# Substitutions in a minibinder against a thioredoxin domain-containing protein

The target is a thioredoxin domain-containing protein from unclassified Candidatus Omnitrophota.

Target sequence: MFAWAAAARRAPPVDLGPVPDFTLTDEAGRTVTRASLAGSVWIADFIFTRCAGQCPLMSSQMALLQRAFARVPGVQLVSFTVDPEHDAPPVLAAYAAHYKAQAGRWRFLTGSREAVWRLAREGFQLGVGEDGTAEEPITHSVRLVLVDRAGRIRGYYDATDAAAVQRLRGDVRRLLGPHP

Starting binder: DDDDDDEELIELIEIQIEELIKQIKRLIRQMRQGKNREKTRRIIKDIIQFIKMLRQIRREMRQ

The predicted pose of the binder on its target:
Amino acid sequence: MFAWAAAARRAPPVDLGPVPDFTLTDEAGRTVTRASLAGSVWIADFIFTRCAGQCPLMSSQMALLQRAFARVPGVQLVSFTVDPEHDAPPVLAAYAAHYKAQAGRWRFLTGSREAVWRLAREGFQLGVGEDGTAEEPITHSVRLVLVDRAGRIRGYYDATDAAAVQRLRGDVRRLLGPHP
Amino acid sequence: DDDDDDEELIELIEIQIEELIKQIKRLIRQMRQGKNREKTRRIIKDIIQFIKMLRQIRREMRQ
Repeated sequence: MFAWAAAARRAPPVDLGPVPDFTLTDEAGRTVTRASLAGSVWIADFIFTRCAGQCPLMSSQMALLQRAFARVPGVQLVSFTVDPEHDAPPVLAAYAAHYKAQAGRWRFLTGSREAVWRLAREGFQLGVGEDGTAEEPITHSVRLVLVDRAGRIRGYYDATDAAAVQRLRGDVRRLLGPHP
Repeated sequence: DDDDDDEELIELIEIQIEELIKQIKRLIRQMRQGKNREKTRRIIKDIIQFIKMLRQIRREMRQ
């Protein structure tokens, strides 16, 4: 008959560790590093342009998040391709245009497969690559990841879960609070 | 004043619904192969629920 603990609802902000340094290339051919994103709260996902699974759904969610924060400074979106050998910058630029990505707000990053897959597995703690199916090697990567201004991972949100994405929106605003 | 923002978002939603419907059709063809039917069925269900949400947002914007 014990009521829910208020402490569980108000647990301290999660800090799941740093995004490691990376050096990748965006859809415009520009170099992007983790330091390039410092000072912004950013939302990350891992996709690829030939995805037969849920990447269109994930990219649709990112487009809606871009719109939701269109007037909010200090919020960026970052999509890493897990298929960089196909997804060169011009391919990513076409994909970005399809989802109405705004330059400087939502970037699409490519590089070596080794670098991106290691970043996903070891940096973001996401399963990627191996897989049991030819059609969807990255089904486990339907998560959106929230990163704070210091480059620390603060949460994981299932893109197929509307309530999770609503929590993500609230958590972004919480991280933008008076802790500049 | 809000009409410009609403029209741009409506256009984005329509493009996304069309792409998601194309994805569903591709996934249905994949189910005919017999492999991973349960996983593919779950993906289709998730996409359908997302389309429903997008249609609801569009409806609310148009009144």

All structures and binding effects here are computed predictions, not measurements.

## N to Y at position 36, I to Y at position 43

Binder N36 sits in a loop and I43 in helix 2; the starting binder has no reliable placement on the target. How would binding shift with two tyrosines?

Prediction: It would probably not shift. Placement stays uncertain, and the start remains the parent sequence, on which the next candidate builds.

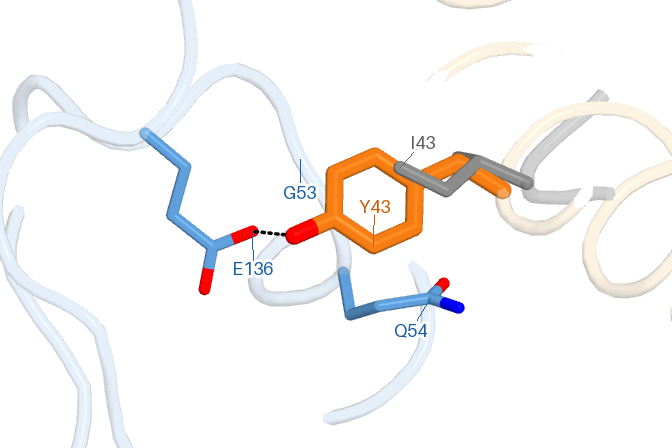
I to Y at position 43 (old side chain gray, new orange), with target G53, Q54 and E136 (blue). Only one of the repeated predictions is pictured each time, with dashes for its possible hydrogen bonds; the text counts only contacts that most of the models share.

## E to Y at position 11, R to W at position 26, K to L at position 39

Do these substitutions, which remove charges from both binder helices, improve binding?

Prediction: No, modelled binding worsens. There are no trustworthy contacts to explain why.

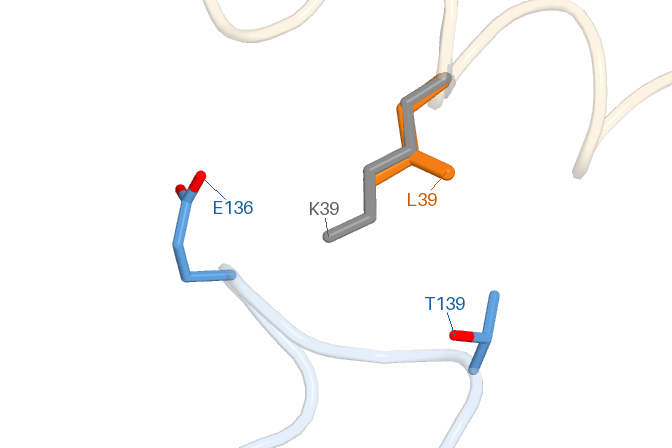
K to L at position 39, old binder overlaid on the new pose, with target E136 and T139.

## R to N at position 26, K to Q at position 39, I to V at position 43

True or false: removing two positive charges and shortening a helix 2 side chain would boost affinity.

Prediction: False; computed affinity goes down. This candidate also docks uncertainly, leaving the cause open.

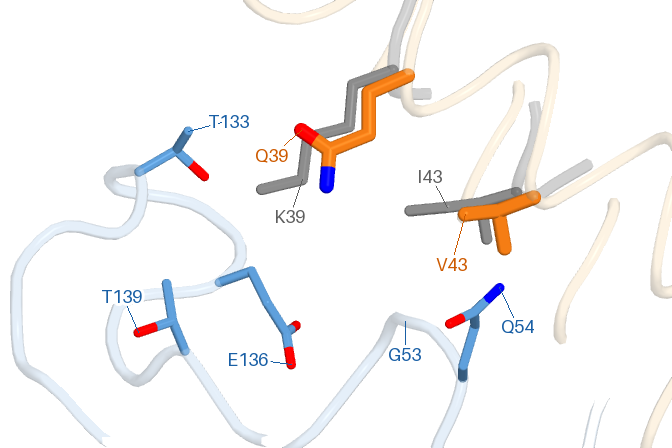
I to V at position 43 and K to Q at position 39, with target G53, Q54, T133, E136 and T139.

## L to Y at position 27, F to P at position 50

Each binder helix has a hydrophobic residue replaced. Does this candidate gain or lose affinity?

Prediction: It is expected to lose affinity. Proline may disrupt helix 2, but there is no dependable pose to inspect.

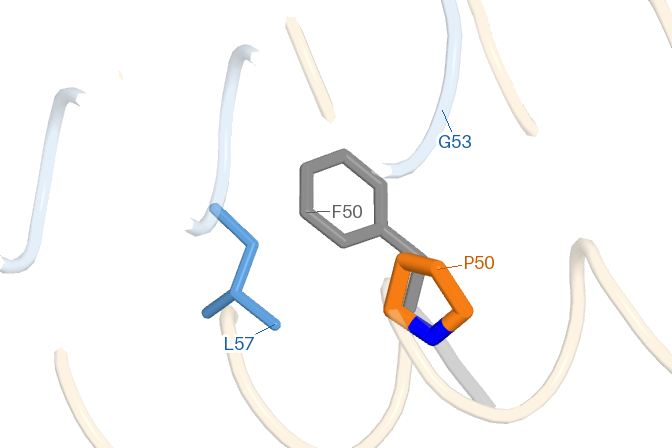
F to P at position 50, old binder overlaid on the new pose, with target G53 and L57.

## D to M at position 6, L to N at position 20

Both residues lie in binder helix 1, without established contacts. How would binding respond?

Prediction: It would probably strengthen greatly. The binder now has a defined pose, where N20 rests against target P56 and hydrogen-bonds to target S60 and the L57 backbone. Binder M6 only grazes target R67. The N20 amide, offering bonds leucine cannot, seems the likelier contributor, though neither substitution is tested alone. Both enter the parent sequence.

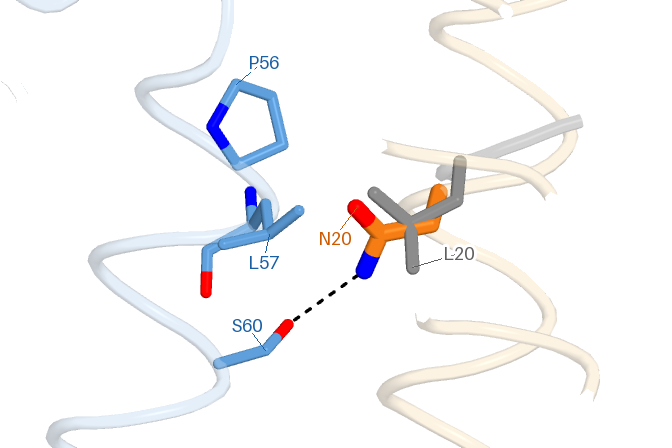
L to N at position 20, with target P56, L57 and S60.

## D to T at position 5, Q to S at position 23

In helix 1, binder D5 makes a backbone hydrogen bond with target R67 and a salt bridge with R71. Binder Q23 touches target P56 and hydrogen-bonds to the C51 and G53 backbones. Do these substitutions improve binding?

Prediction: No, modelled binding becomes far worse. Binder S23 bonds to the target's A52 and G53 backbones, but T5 has no lasting contact, and binder Q16 loses its bond to target S60. Losing the charge pair plausibly contributes.

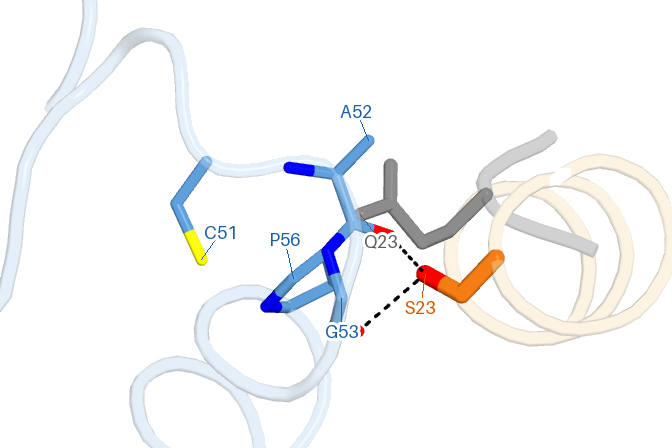
Q to S at position 23, with target C51, A52, G53 and P56.

## D to F at position 5, L to Y at position 9

Binder D5 pairs with target R71, while L9, a turn along, leans on target R67. True or false: aromatic rings here would boost affinity.

Prediction: False; computed affinity falls. Binder F5 lies against both arginines and Y9 against target L64 and R67. Binder D2 and E8 gain salt bridges, but E19 leaves target Y99. The new contacts apparently fail to offset those lost.

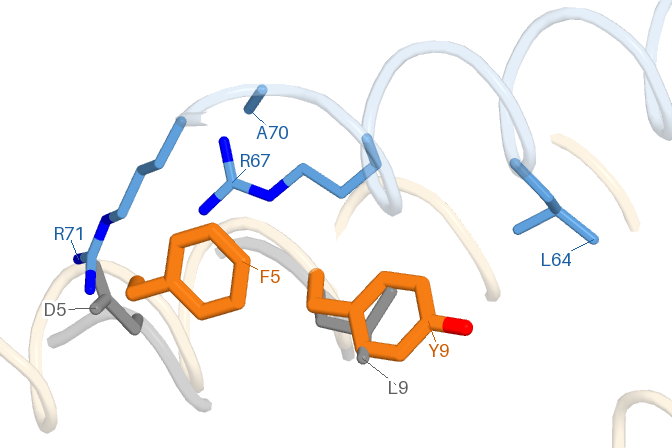
D to F at position 5 and L to Y at position 9, with target L64, R67, A70 and R71.

## L to I at position 9, F to Y at position 50

Binder L9 touches target R67, and F50 covers target L57, S60 and Q61. Is affinity gained or lost with these conservative substitutions?

Prediction: Expected affinity drops sharply, and the binder no longer docks reliably. Isoleucine's branching may suit the helix poorly, or the added hydroxyl may be awkward in this parent sequence; the pair cannot separate these possibilities.

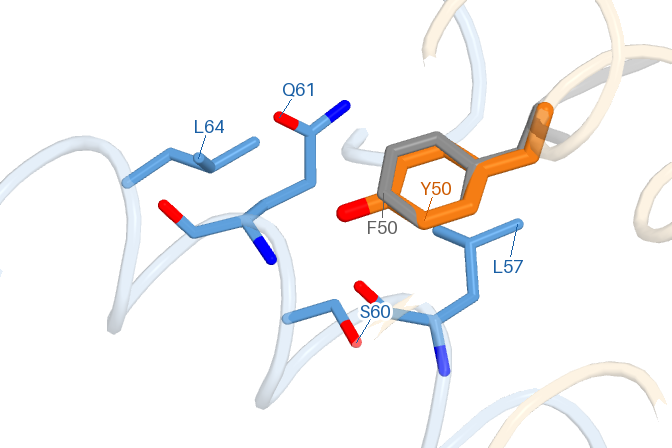
F to Y at position 50, overlaid on the parent sequence's pose, with target L57, S60, Q61 and L64.

## Q to L at position 16, Q to A at position 23, K to R at position 39

In helix 1, binder Q16 hydrogen-bonds to target S60, and Q23 to the target's C51 and G53 backbones. Binder K39 has no stable partner. How would binding shift?

Prediction: It would probably strengthen. Binder L16 nestles against target S60, L64 and Y99, A23 keeps contact with target P56, and R39 stays unengaged. Binder E8 gains a salt bridge to target R67, and binder L27 reaches target G53. Better nonpolar packing may outweigh several lost hydrogen bonds. All three substitutions join the parent sequence.

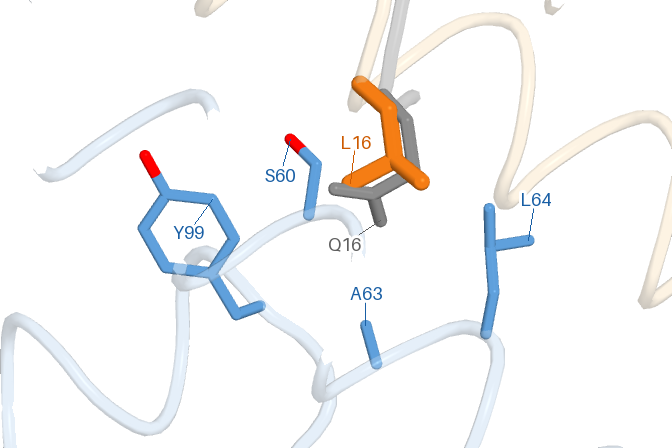
Q to L at position 16, with target S60, A63, L64 and Y99.

## D to E at position 5, Q to L at position 30

Binder D5 engages target R67 and R71; Q30, late in helix 1, brushes target A52. Does this pair improve binding?

Prediction: No, it is roughly neutral in the model. Binder E5 preserves both interactions, and L30 meets target E135 without evident benefit. The parent sequence stands.

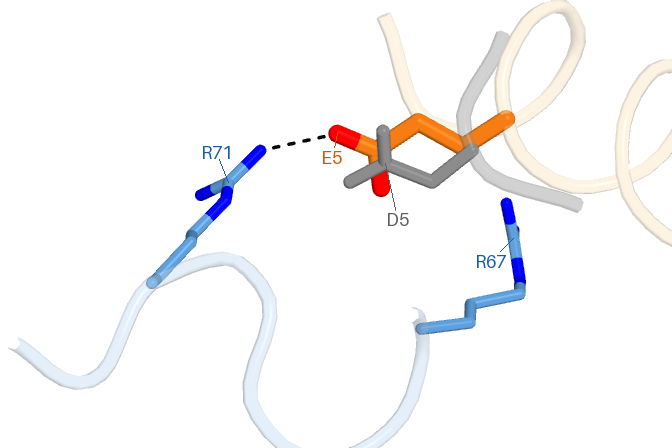
D to E at position 5, with target R67 and R71.

## D to E at position 5, K to R at position 45

The same acid swap accompanies a change at binder K45, a helix 2 residue without persistent target contact. True or false: affinity would rise.

Prediction: False; computed affinity stays level, and neither is kept. Binder R45 finds no partner, while E5 again bridges to target R71, suggesting either acid serves.

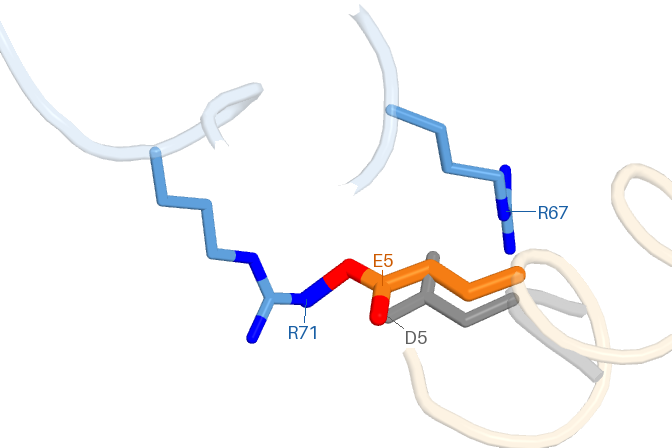
D to E at position 5, beside target R67 and R71.

## D to E at position 5, E to I at position 8, F to H at position 50

Binder D5 and E8 pair with target R71 and R67 respectively; binder F50 spans target L57, S60, Q61 and L64. Does this candidate gain or lose affinity?

Prediction: It likely loses affinity. Binder E5 keeps its salt bridge, but I8 cannot form one. Binder H50 leaves target L64 and hydrogen-bonds to target S60, which loses its bond to binder N20. Competition for that serine may contribute.

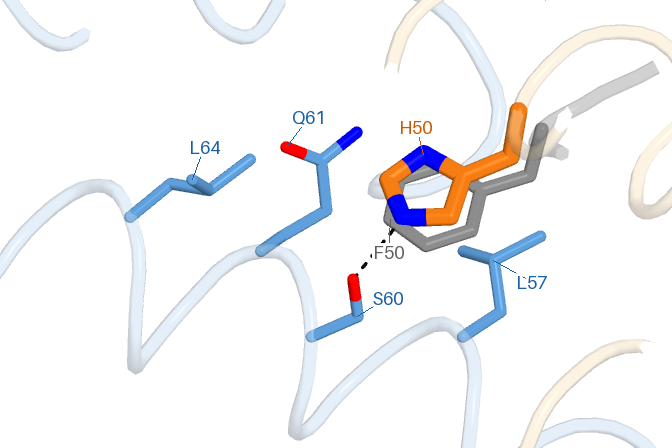
F to H at position 50, with target L57, S60, Q61 and L64.

## E to T at position 8, A to D at position 23, I to M at position 43

Binder E8 pairs with target R67, A23 touches target P56, and I43 meets target G53 and Q54. How would binding change?

Prediction: It would probably hold steady, leaving the parent sequence unchanged. Binder D23 and M43 keep those contacts, while T8 only skims target R67. New links from binder R39 to target E136 and binder D46 to target Q54 may compensate.

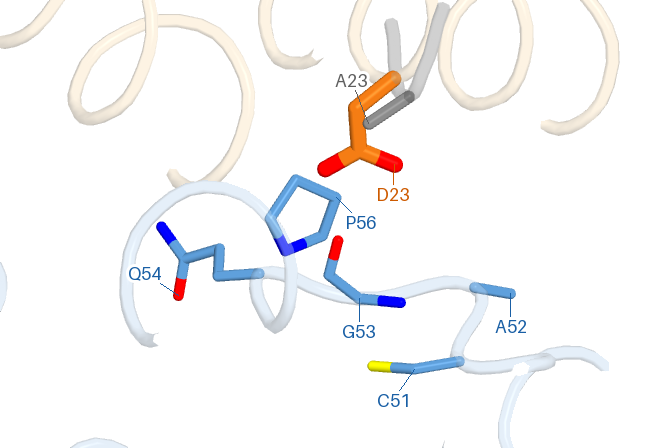
A to D at position 23, with target C51, A52, G53, Q54 and P56.

## I to E at position 43, M to W at position 53

In helix 2, binder I43 rests on target G53 and Q54, and M53 grazes target A162. Do these substitutions improve binding?

Prediction: No, modelled binding is about the same, and neither is kept. Binder E43 retains only target Q54, while W53 reaches target L64, possibly balancing the loss.

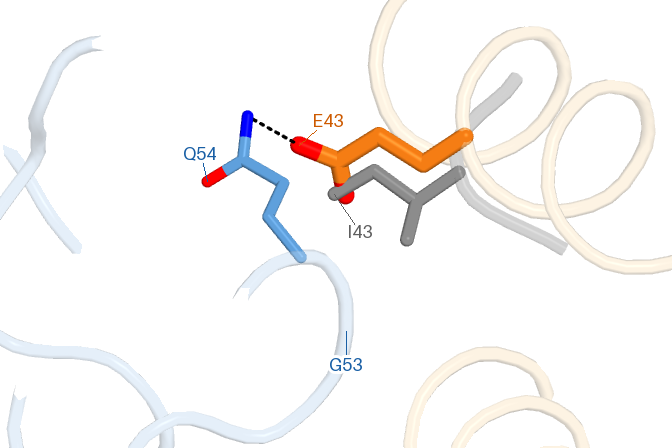
I to E at position 43, with target G53 and Q54.

## L to I at position 12, I to V at position 47, F to M at position 50

Binder L12, in helix 1, contacts target A63 and K100. In helix 2, I47 brushes target G53 and L57, beside the patch under binder F50. True or false: these swaps would boost affinity.

Prediction: False; computed affinity stays level, so the parent sequence remains. Binder I12 loses target A63, M50 loses target L64, and V47 changes little. Binder N20 also loses its bond to the target's L57 backbone. Staying hydrophobic may preserve enough packing, with binder L16 picking up target A63.

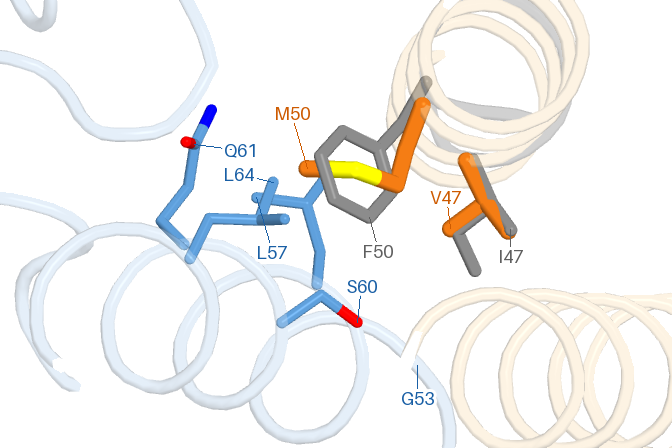
F to M at position 50 and I to V at position 47, with target G53, L57, S60, Q61 and L64.

## I to F at position 15, R to H at position 26, F to Y at position 50

In helix 1, binder I15 touches target K100 and R26 hydrogen-bonds to the target's A52 backbone. Binder F50 covers its patch around target L57. Is affinity gained or lost?

Prediction: Neither is expected. Binder F15 moves to target H98 and Y99, H26 touches target A52 without bonding, and Y50 keeps the patch except target L64. Tyrosine's tolerance here points to isoleucine at position 9 in the earlier sharp drop, although the surrounding sequences differ.

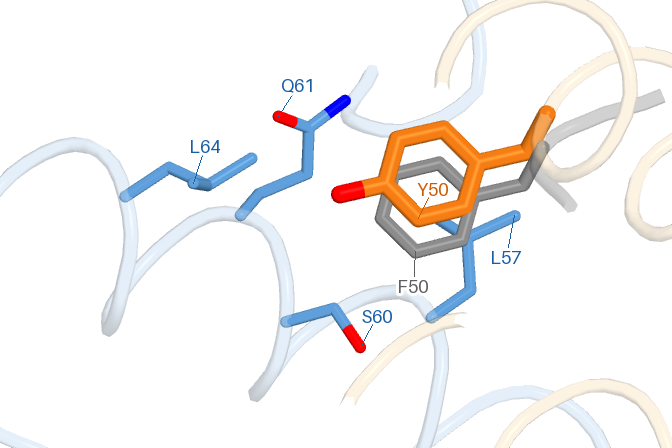
F to Y at position 50, with target L57, S60, Q61 and L64.

## What this target wants from a binder

The best design, predicted to bind far better than the start, carries D to M at position 6, Q to L at 16, L to N at 20, Q to A at 23 and K to R at 39.

Final binder: DDDDDMEELIELIEILIEENIKAIKRLIRQMRQGKNRERTRRIIKDIIQFIKMLRQIRREMRQ

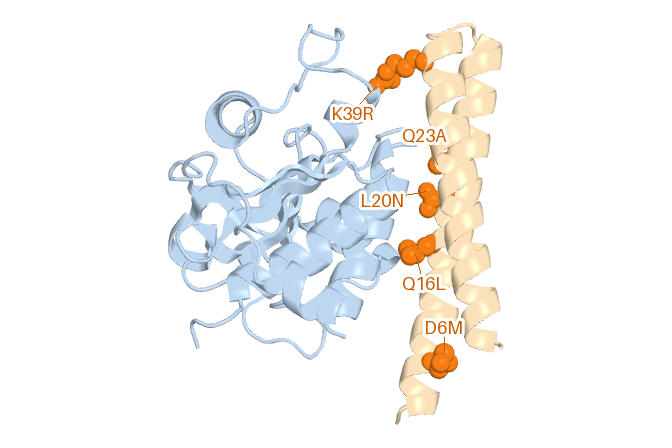
The final complex, target pale blue and binder pale orange, with substituted side chains as orange spheres.

The predictions favor a polar anchor amid nonpolar packing. Binder N20 hydrogen-bonds to target S60 and the L57 backbone, while binder L16 and F50 cover the same target helix. Binder A23, L27 and I43 meet the stretch from target A52 to P56. An acid at binder position 5 suits target R71, with binder E8 and L9 against target R67.

Binder positions 12, 15, 26 and 43 appear tolerant, and position 50 can accept methionine or tyrosine. The predictions discourage removing the charge at 5, replacing leucine at 9, or putting histidine or proline at 50, though each warning rests on combined substitutions.